# Shaping a nanobody against an HPr family phosphocarrier protein

A binder for this site must cover nonpolar side chains while accommodating the charged groups around them. The target, an HPr family phosphocarrier protein from Lachnospiraceae, presents phenylalanine, isoleucine and valine on helices, close to acidic and basic residues. Burying such a surface strips water from its polar groups, which then need new partners.

Target sequence: MHSYKVHFNNAEQVFDFVTKIRKFDFDMDLKAGCRIVDAKSIVSAAAISDASELTLQIHADDCSEVLDCISPYLAA

Starting nanobody (VHH): QVQLVESGGGLVQAGGSLRLSCAASGSSISGYEMGWYRQAPGKERELVAAIDTSGTSTYYADSVKGRFTISRDNAKNTVYLQMNSLKPEDTAVYYCAALGRYTSAVYWGQGTQVTVSS

In silico complex, binder last:
Amino acid sequence: MHSYKVHFNNAEQVFDFVTKIRKFDFDMDLKAGCRIVDAKSIVSAAAISDASELTLQIHADDCSEVLDCISPYLAA
Amino acid sequence: QVQLVESGGGLVQAGGSLRLSCAASGSSISGYEMGWYRQAPGKERELVAAIDTSGTSTYYADSVKGRFTISRDNAKNTVYLQMNSLKPEDTAVYYCAALGRYTSAVYWGQGTQVTVSS
């Protein structure tokens, strides 16, 4: 499992993020504090997206393609 | 394929109510998360409300929370948006969208105009 900080400025970016990651077969989750939700669910992603710290958890050995797709949303 | 048709938009005075409907055809919506989006002229499209496949979990944008209610009737293949206490800033074209949870397919309706006069 690999973890990366993510950030969204608005709901359109959340929608774009969710649709981009859905093409990958492996599981991904969004975490905010104690809450962990399915990153591929628009309801869950939208509900958690305004948290001050968001972490994308990627359950795969090689994340390079995912990171390329979501690079605009990766935080420092 | 899912085809979505919105209805129920119109002109209403501030403080009024409207109920939008999104009728689906081609396939059952029972496997889809459903959402309502809106876009005012010259502004970005925003997610207003979303509902999971069973109707158990919902999301509302802060600007509409407590005033709008999303619901679904899978037997009628329809999603609703009840809009109460409408404000002029709610004026927009409202779009219904269907997302499959494990596919990149997204289906959009044509939109329905909602205009709230002060």

All structures here are models, and every verdict on binding comes from computation rather than measurement. Residues are numbered sequentially along each chain, not by an antibody scheme. Each design is made from, and compared with, the best one so far, called the reference. Mutations are always in the nanobody.

1. I51V + D52F + Y102M greatly reduces predicted binding. In the starting design, Ile51 and Asp52 of CDR2 graze target Val43, and Tyr102 of CDR3 lies at the edge of target Asp38. The mutant cannot be placed reliably on the target. A phenyl ring at 52 may crowd the interface, but the three effects cannot be separated.

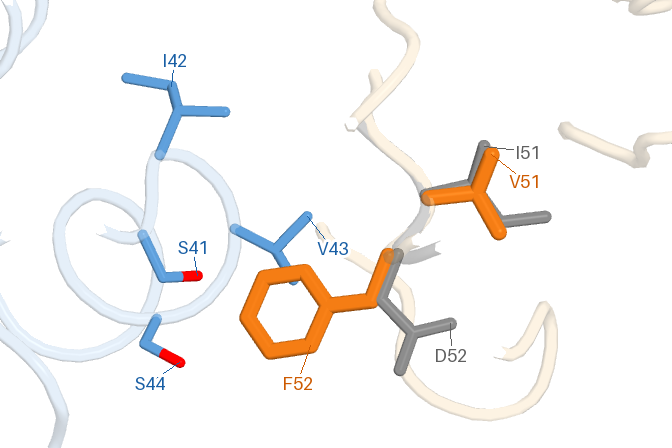
D52F and I51V, laid onto the earlier pose near target Ser41, Ile42, Val43 and Ser44, with old side chains gray, new ones orange and target residues blue. These views use one predicted model apiece and draw its polar contacts as dashes; the text goes by what most predictions agree on, which may be fewer bonds.

2. With E33M, predicted binding is sharply reduced. Glu33 in CDR1 forms a salt bridge with target Arg22 and hydrogen bonds to target Ser41 and the backbone of Ile42. Methionine has similar reach but no carboxylate, which probably explains why the model finds no dependable binding mode. The starting design remains the reference.

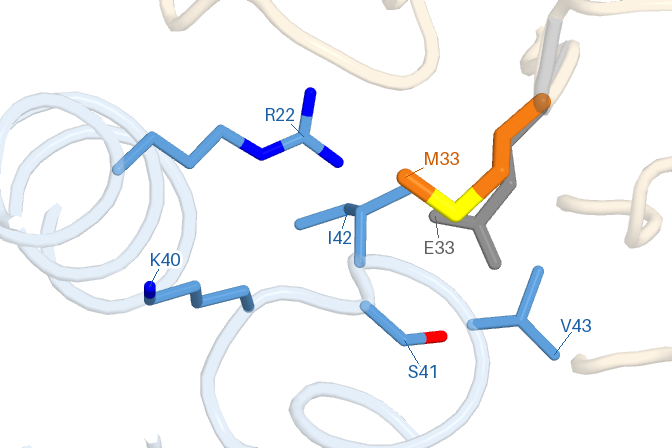
E33M, laid onto the earlier pose near target Arg22, Ser41 and Ile42.

3. Y59V improves predicted binding. Tyr59 in CDR2 rests on target Ala46 and Ala47, whereas valine meets target Phe15, Val43 and Ala46 as the nanobody shifts. Framework Leu47 now lies against target Phe15 and Ile42, while binder Tyr37 and Leu99 leave Phe15. Glu33 loses its salt bridge but gains a hydrogen bond to the backbone of target Val43. The smaller side chain seems to let the nonpolar surfaces fit better. This design becomes the reference.

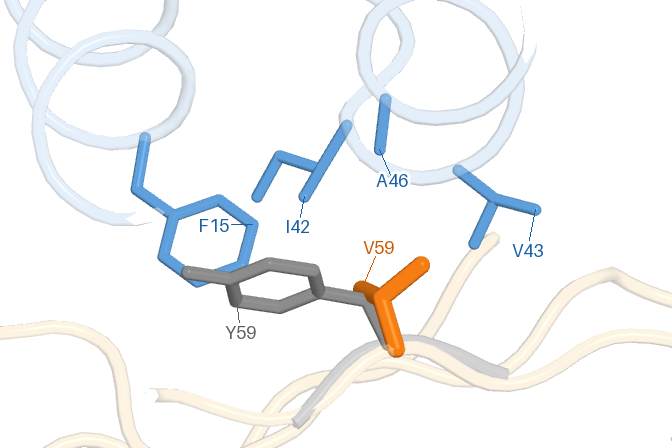
Y59V beside target Phe15, Ile42, Val43 and Ala46, with the old binder laid onto the new pose.

4. Predicted binding is improved by L99Y. Leu99 in CDR3 contacts target Arg22 and Ile42. Tyrosine lies against target Arg22, Asp38 and Lys40 and hydrogen bonds to Asp38, so a ring with a polar tip appears to suit this charged patch. Glu33 regains its salt bridge, although binder residues 100, 103 and 104 give up hydrogen bonds. Tyr99 is carried forward.

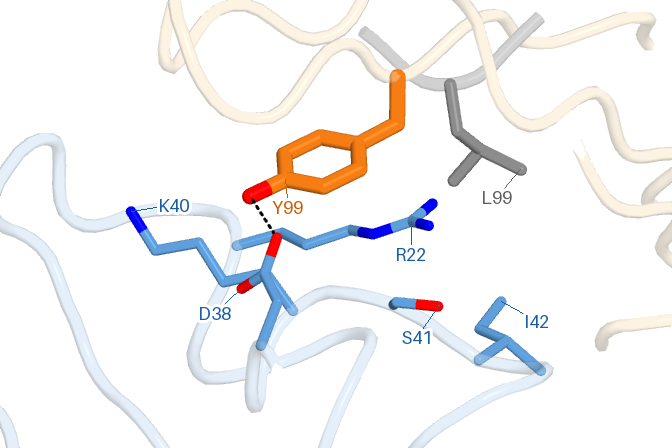
L99Y among target Arg22, Asp38, Lys40, Ser41 and Ile42.

5. Y102G improves predicted binding. Tyr102 has no persistent contact in the reference, and glycine only skirts target Asp27, so contacts do not explain the result. Glycine may let CDR3 adopt a more suitable shape. It joins the reference.

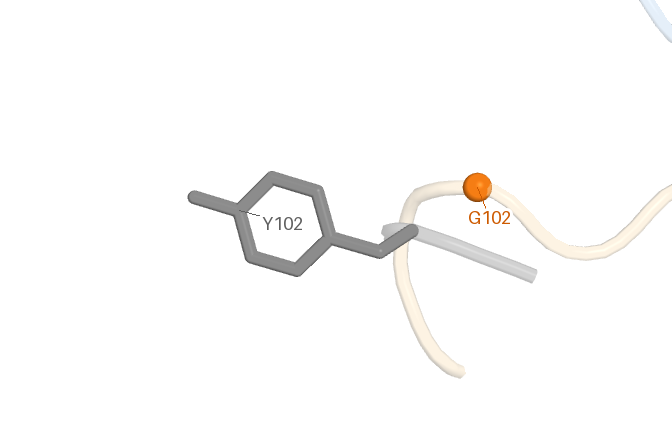
Y102G, with no target residue close enough to be drawn.

6. R101D reduces predicted binding. Arg101 in CDR3 forms salt bridges with target Asp27, Asp29 and Asp38. Aspartate brings a negative charge toward this acidic cluster and keeps no lasting contact. A new hydrogen bond from binder Ser104 to target Asp27 evidently does not compensate, and Arg101 stays.

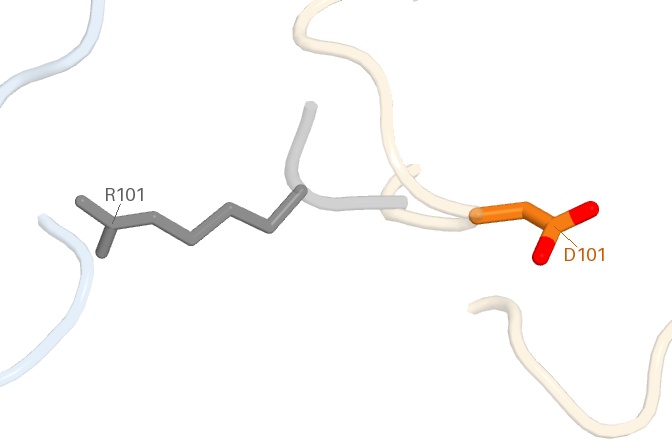
R101D, with the old binder laid onto the new pose and no target residue near enough to be drawn.

7. For E33F + V59Y + Y99D, predicted binding is greatly reduced, and no credible complex emerges. The mutations remove the carboxylate facing target Arg22, enlarge the side chain against target Phe15, and replace a hydrogen bond donor to target Asp38 with a like charge. Any of these could contribute, and the set is discarded.

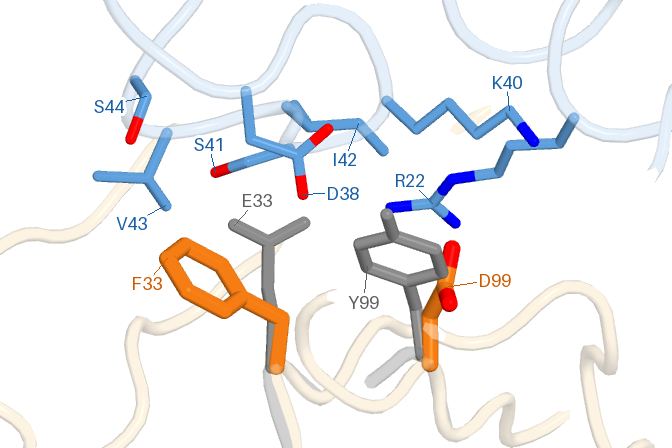
E33F and Y99D, laid onto the earlier pose near target Arg22, Asp38, Ser41 and Ile42.

8. S57T + G100T + S104R improves predicted binding. In CDR2, threonine's extra methyl group turns a glancing contact with target Val43 into packing. In CDR3, neither Gly100 nor Thr100 holds a steady contact, and Arg104 loses serine's marginal contact with target Asp25. Loop shape or added positive charge near an acidic surface may matter, but no single mutation can be credited. All three enter the reference.

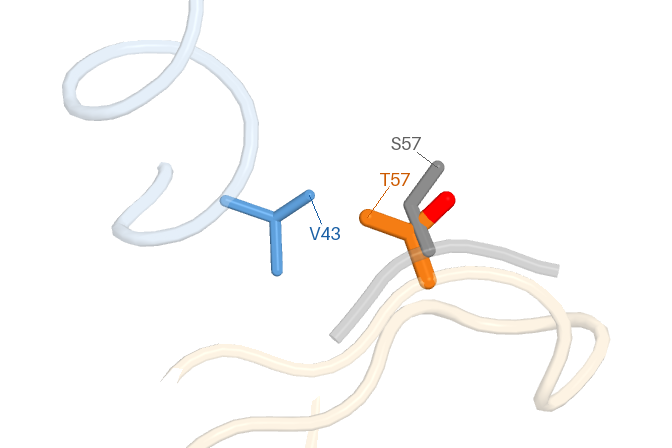
S57T beside target Val43.

9. E33L causes a large reduction in predicted binding, leaving no trustworthy pose. In the reference, Glu33 pairs with target Arg22 and hydrogen bonds to Ser41 and the backbone of Ile42 and Val43. Leucine, like methionine, cannot stand in for these polar interactions. Since design 3 improves while losing the salt bridge, the hydrogen bonds may be especially important.

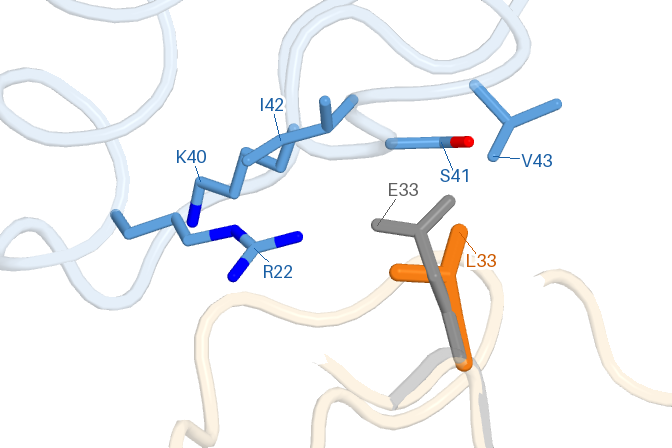
E33L, laid onto the earlier pose near target Arg22, Ser41, Ile42 and Val43.

10. V59Y, which restores the original residue, strongly reduces predicted binding. Val59 lies against target Phe15, and tyrosine reaches target Ala11 and Ala46 as well. Touching more of the target is therefore not enough. Taken with design 3, the result suggests that the ring is too bulky for the preferred fit, and valine is retained.

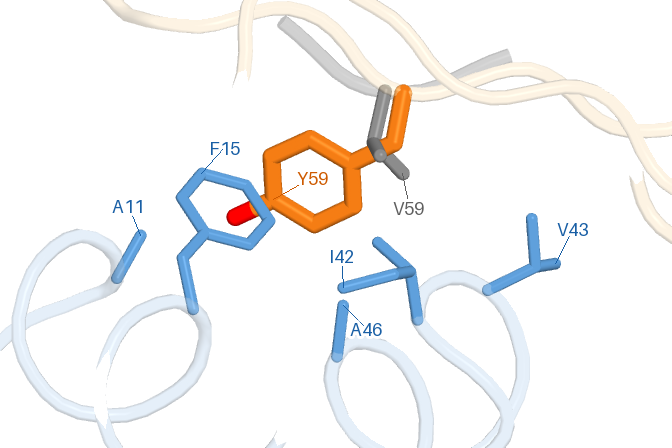
V59Y near target Ala11, Phe15 and Ala46.

11. Predicted binding is greatly reduced by Y99F. Removing only the hydroxyl eliminates the hydrogen bond to target Asp38, and the ring leaves Asp38, Lys40 and Ser41 to lie against target Arg22 and Ile42, as leucine does. Glu33 also loses its salt bridge. The hydroxyl thus seems to position the ring and support the neighboring polar network, so Tyr99 stays.

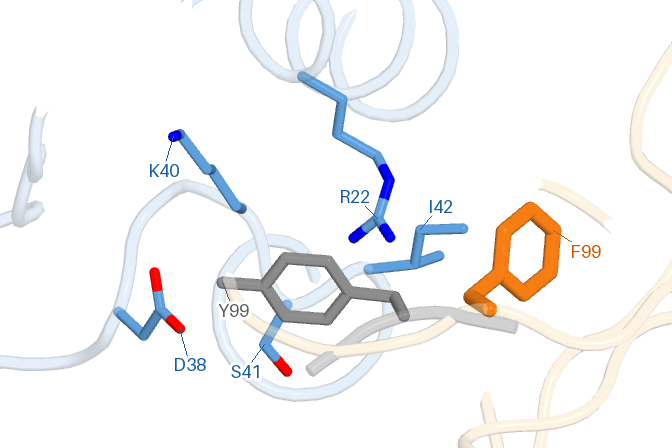
Y99F among target Arg22, Asp38, Lys40, Ser41 and Ile42.

12. R101Y reduces predicted binding. Tyrosine contacts target Asp38 and hydrogen bonds to target Ser41, but cannot reproduce arginine's salt bridges. Binder Arg104 pairs with target Asp27 instead, apparently an incomplete substitute. Size and hydrogen bonding do not seem to replace positive charge at 101.

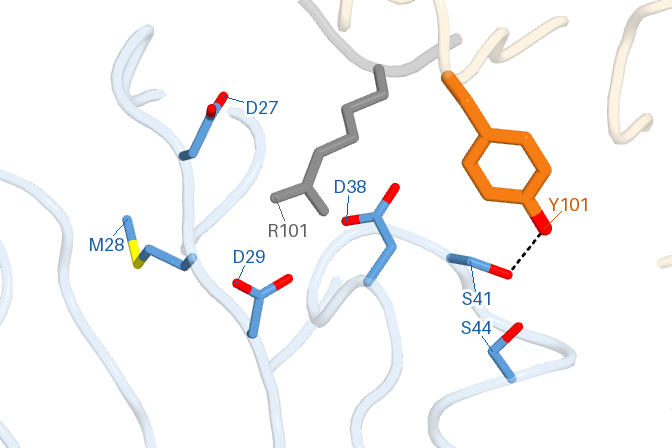
R101Y near target Asp27, Asp29, Asp38 and Ser41.

13. With Y99F + R101D + G102Y, predicted binding is reduced by a wide margin. The nanobody shifts, Phe99 rests on target Ile42, and Asp101 and Tyr102 only brush target Asp38. The salt bridges of binder residues 33 and 101 disappear. The result agrees with designs 5, 6 and 11, although each mutation's share is unknown.

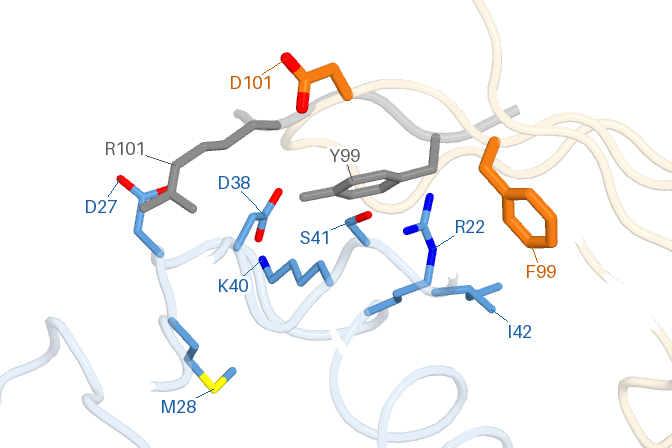
Y99F and R101D near target Arg22, Asp27, Asp38 and Ile42.

14. G102R leaves predicted binding essentially unchanged. Gly102 grazes target Asp25 and Asp27, and arginine finds no stable partner, though binder Arg104 gains contacts along target residues 25 to 27. Glycine is therefore not uniquely suited to this position, and extra positive charge is not automatically useful. The reference keeps Gly102.

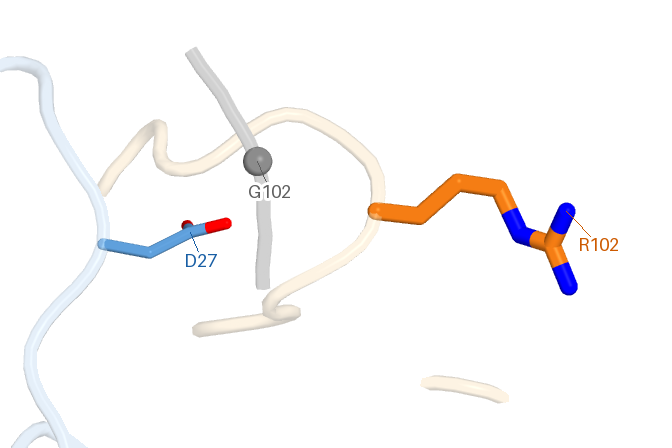
G102R near target Asp27.

15. Predicted binding is about the same with T103V. Valine replaces the hydroxyl of this CDR3 threonine with a methyl group, and both residues only skim target Asp25. The hydroxyl appears to contribute little, and the mutation is not adopted.

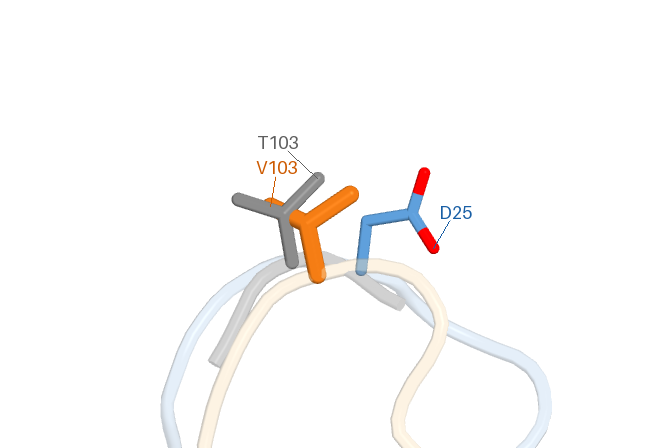
T103V near target Asp25.

16. T57S makes no appreciable difference to predicted binding. Packing against target Val43 recedes to a light touch, so the methyl group seems dispensable. This suggests that the gain in design 8 owes more to G100T, S104R or both. Thr57 remains in the reference.

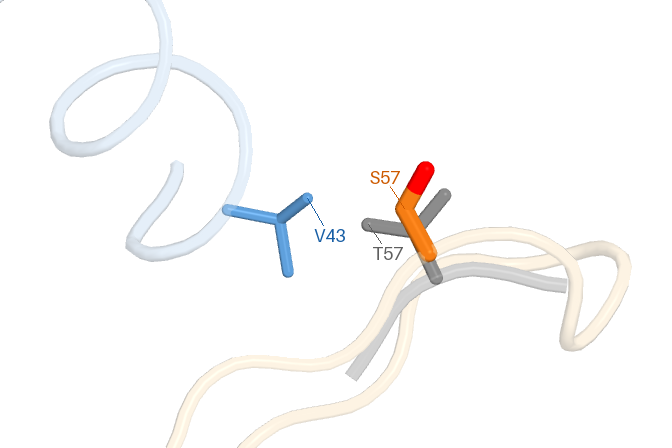
T57S beside target Val43.

17. R101N reduces predicted binding. Asparagine is short and neutral, and hardly reaches target Asp38. Binder Arg104 again forms a salt bridge with target Asp27 without making up the loss. Since this mutation introduces no negative charge, repulsion is not needed to explain the cost of removing Arg101.

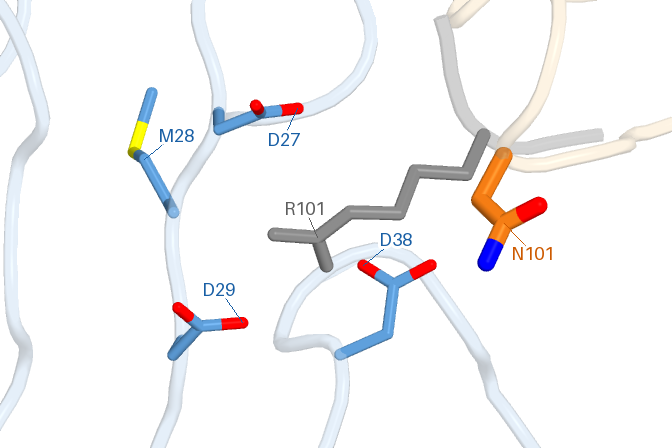
R101N near target Asp27, Met28, Asp29 and Asp38.

18. With R101T, predicted binding is reduced. Threonine contacts and hydrogen bonds to target Asp38, and binder Arg104 pairs with target Asp27. The salt bridges from position 101 are lost, as with aspartate, tyrosine and asparagine, which points to arginine's charge and reach as the useful features. The reference stands.

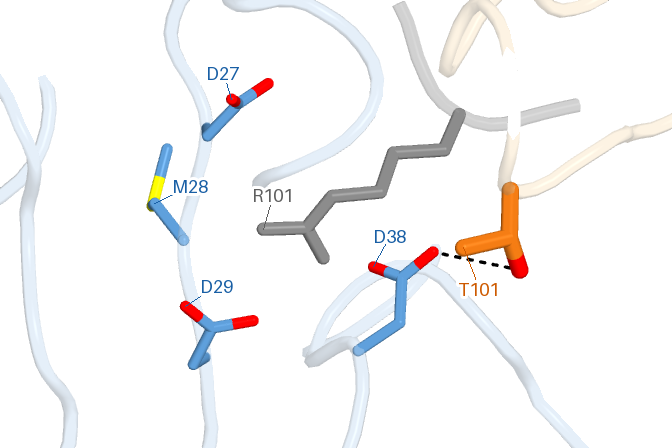
R101T near target Asp27, Met28, Asp29 and Asp38.

The best design overall is design 8, which carries S57T + Y59V + L99Y + G100T + Y102G + S104R. Its modelled interface is confident, and its predicted binding is greatly improved over the starting nanobody.

Final sequence: QVQLVESGGGLVQAGGSLRLSCAASGSSISGYEMGWYRQAPGKERELVAAIDTSGTTTVYADSVKGRFTISRDNAKNTVYLQMNSLKPEDTAVYYCAAYTRGTRAVYWGQGTQVTVSS

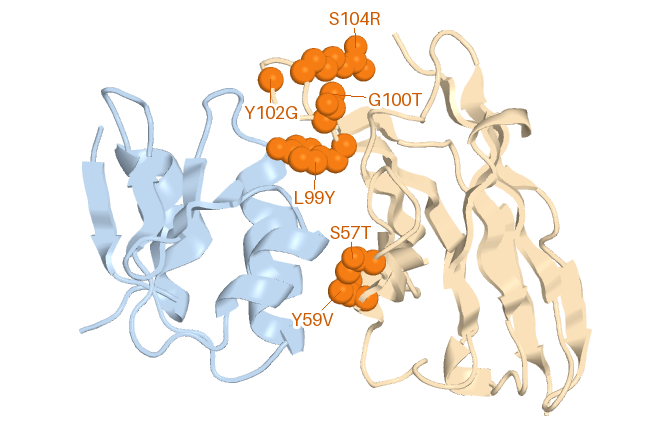
The whole final complex, with the target pale blue, the binder pale orange and side chains that differ from the start shown as orange spheres.

For this target, the predictions favor a binder with well-placed polar groups beside a compact nonpolar patch. Binder position 33 calls for glutamate, which engages target Arg22, Ser41 and the backbone of Ile42 and Val43. Position 99 calls for tyrosine, with its hydroxyl directed at target Asp38, and position 101 for arginine, facing target Asp27, Asp29 and Asp38. A small nonpolar residue such as valine at 59 works alongside binder Leu47 to cover target Phe15 and Ile42. Binder positions 57, 102 and 103 tolerate some variation, while Thr100 and Arg104 are best kept together because their effects are unresolved. The changes to avoid are nonpolar residues at 33, loss of the hydroxyl at 99, neutral or acidic residues at 101, and tyrosine at 59 or 102.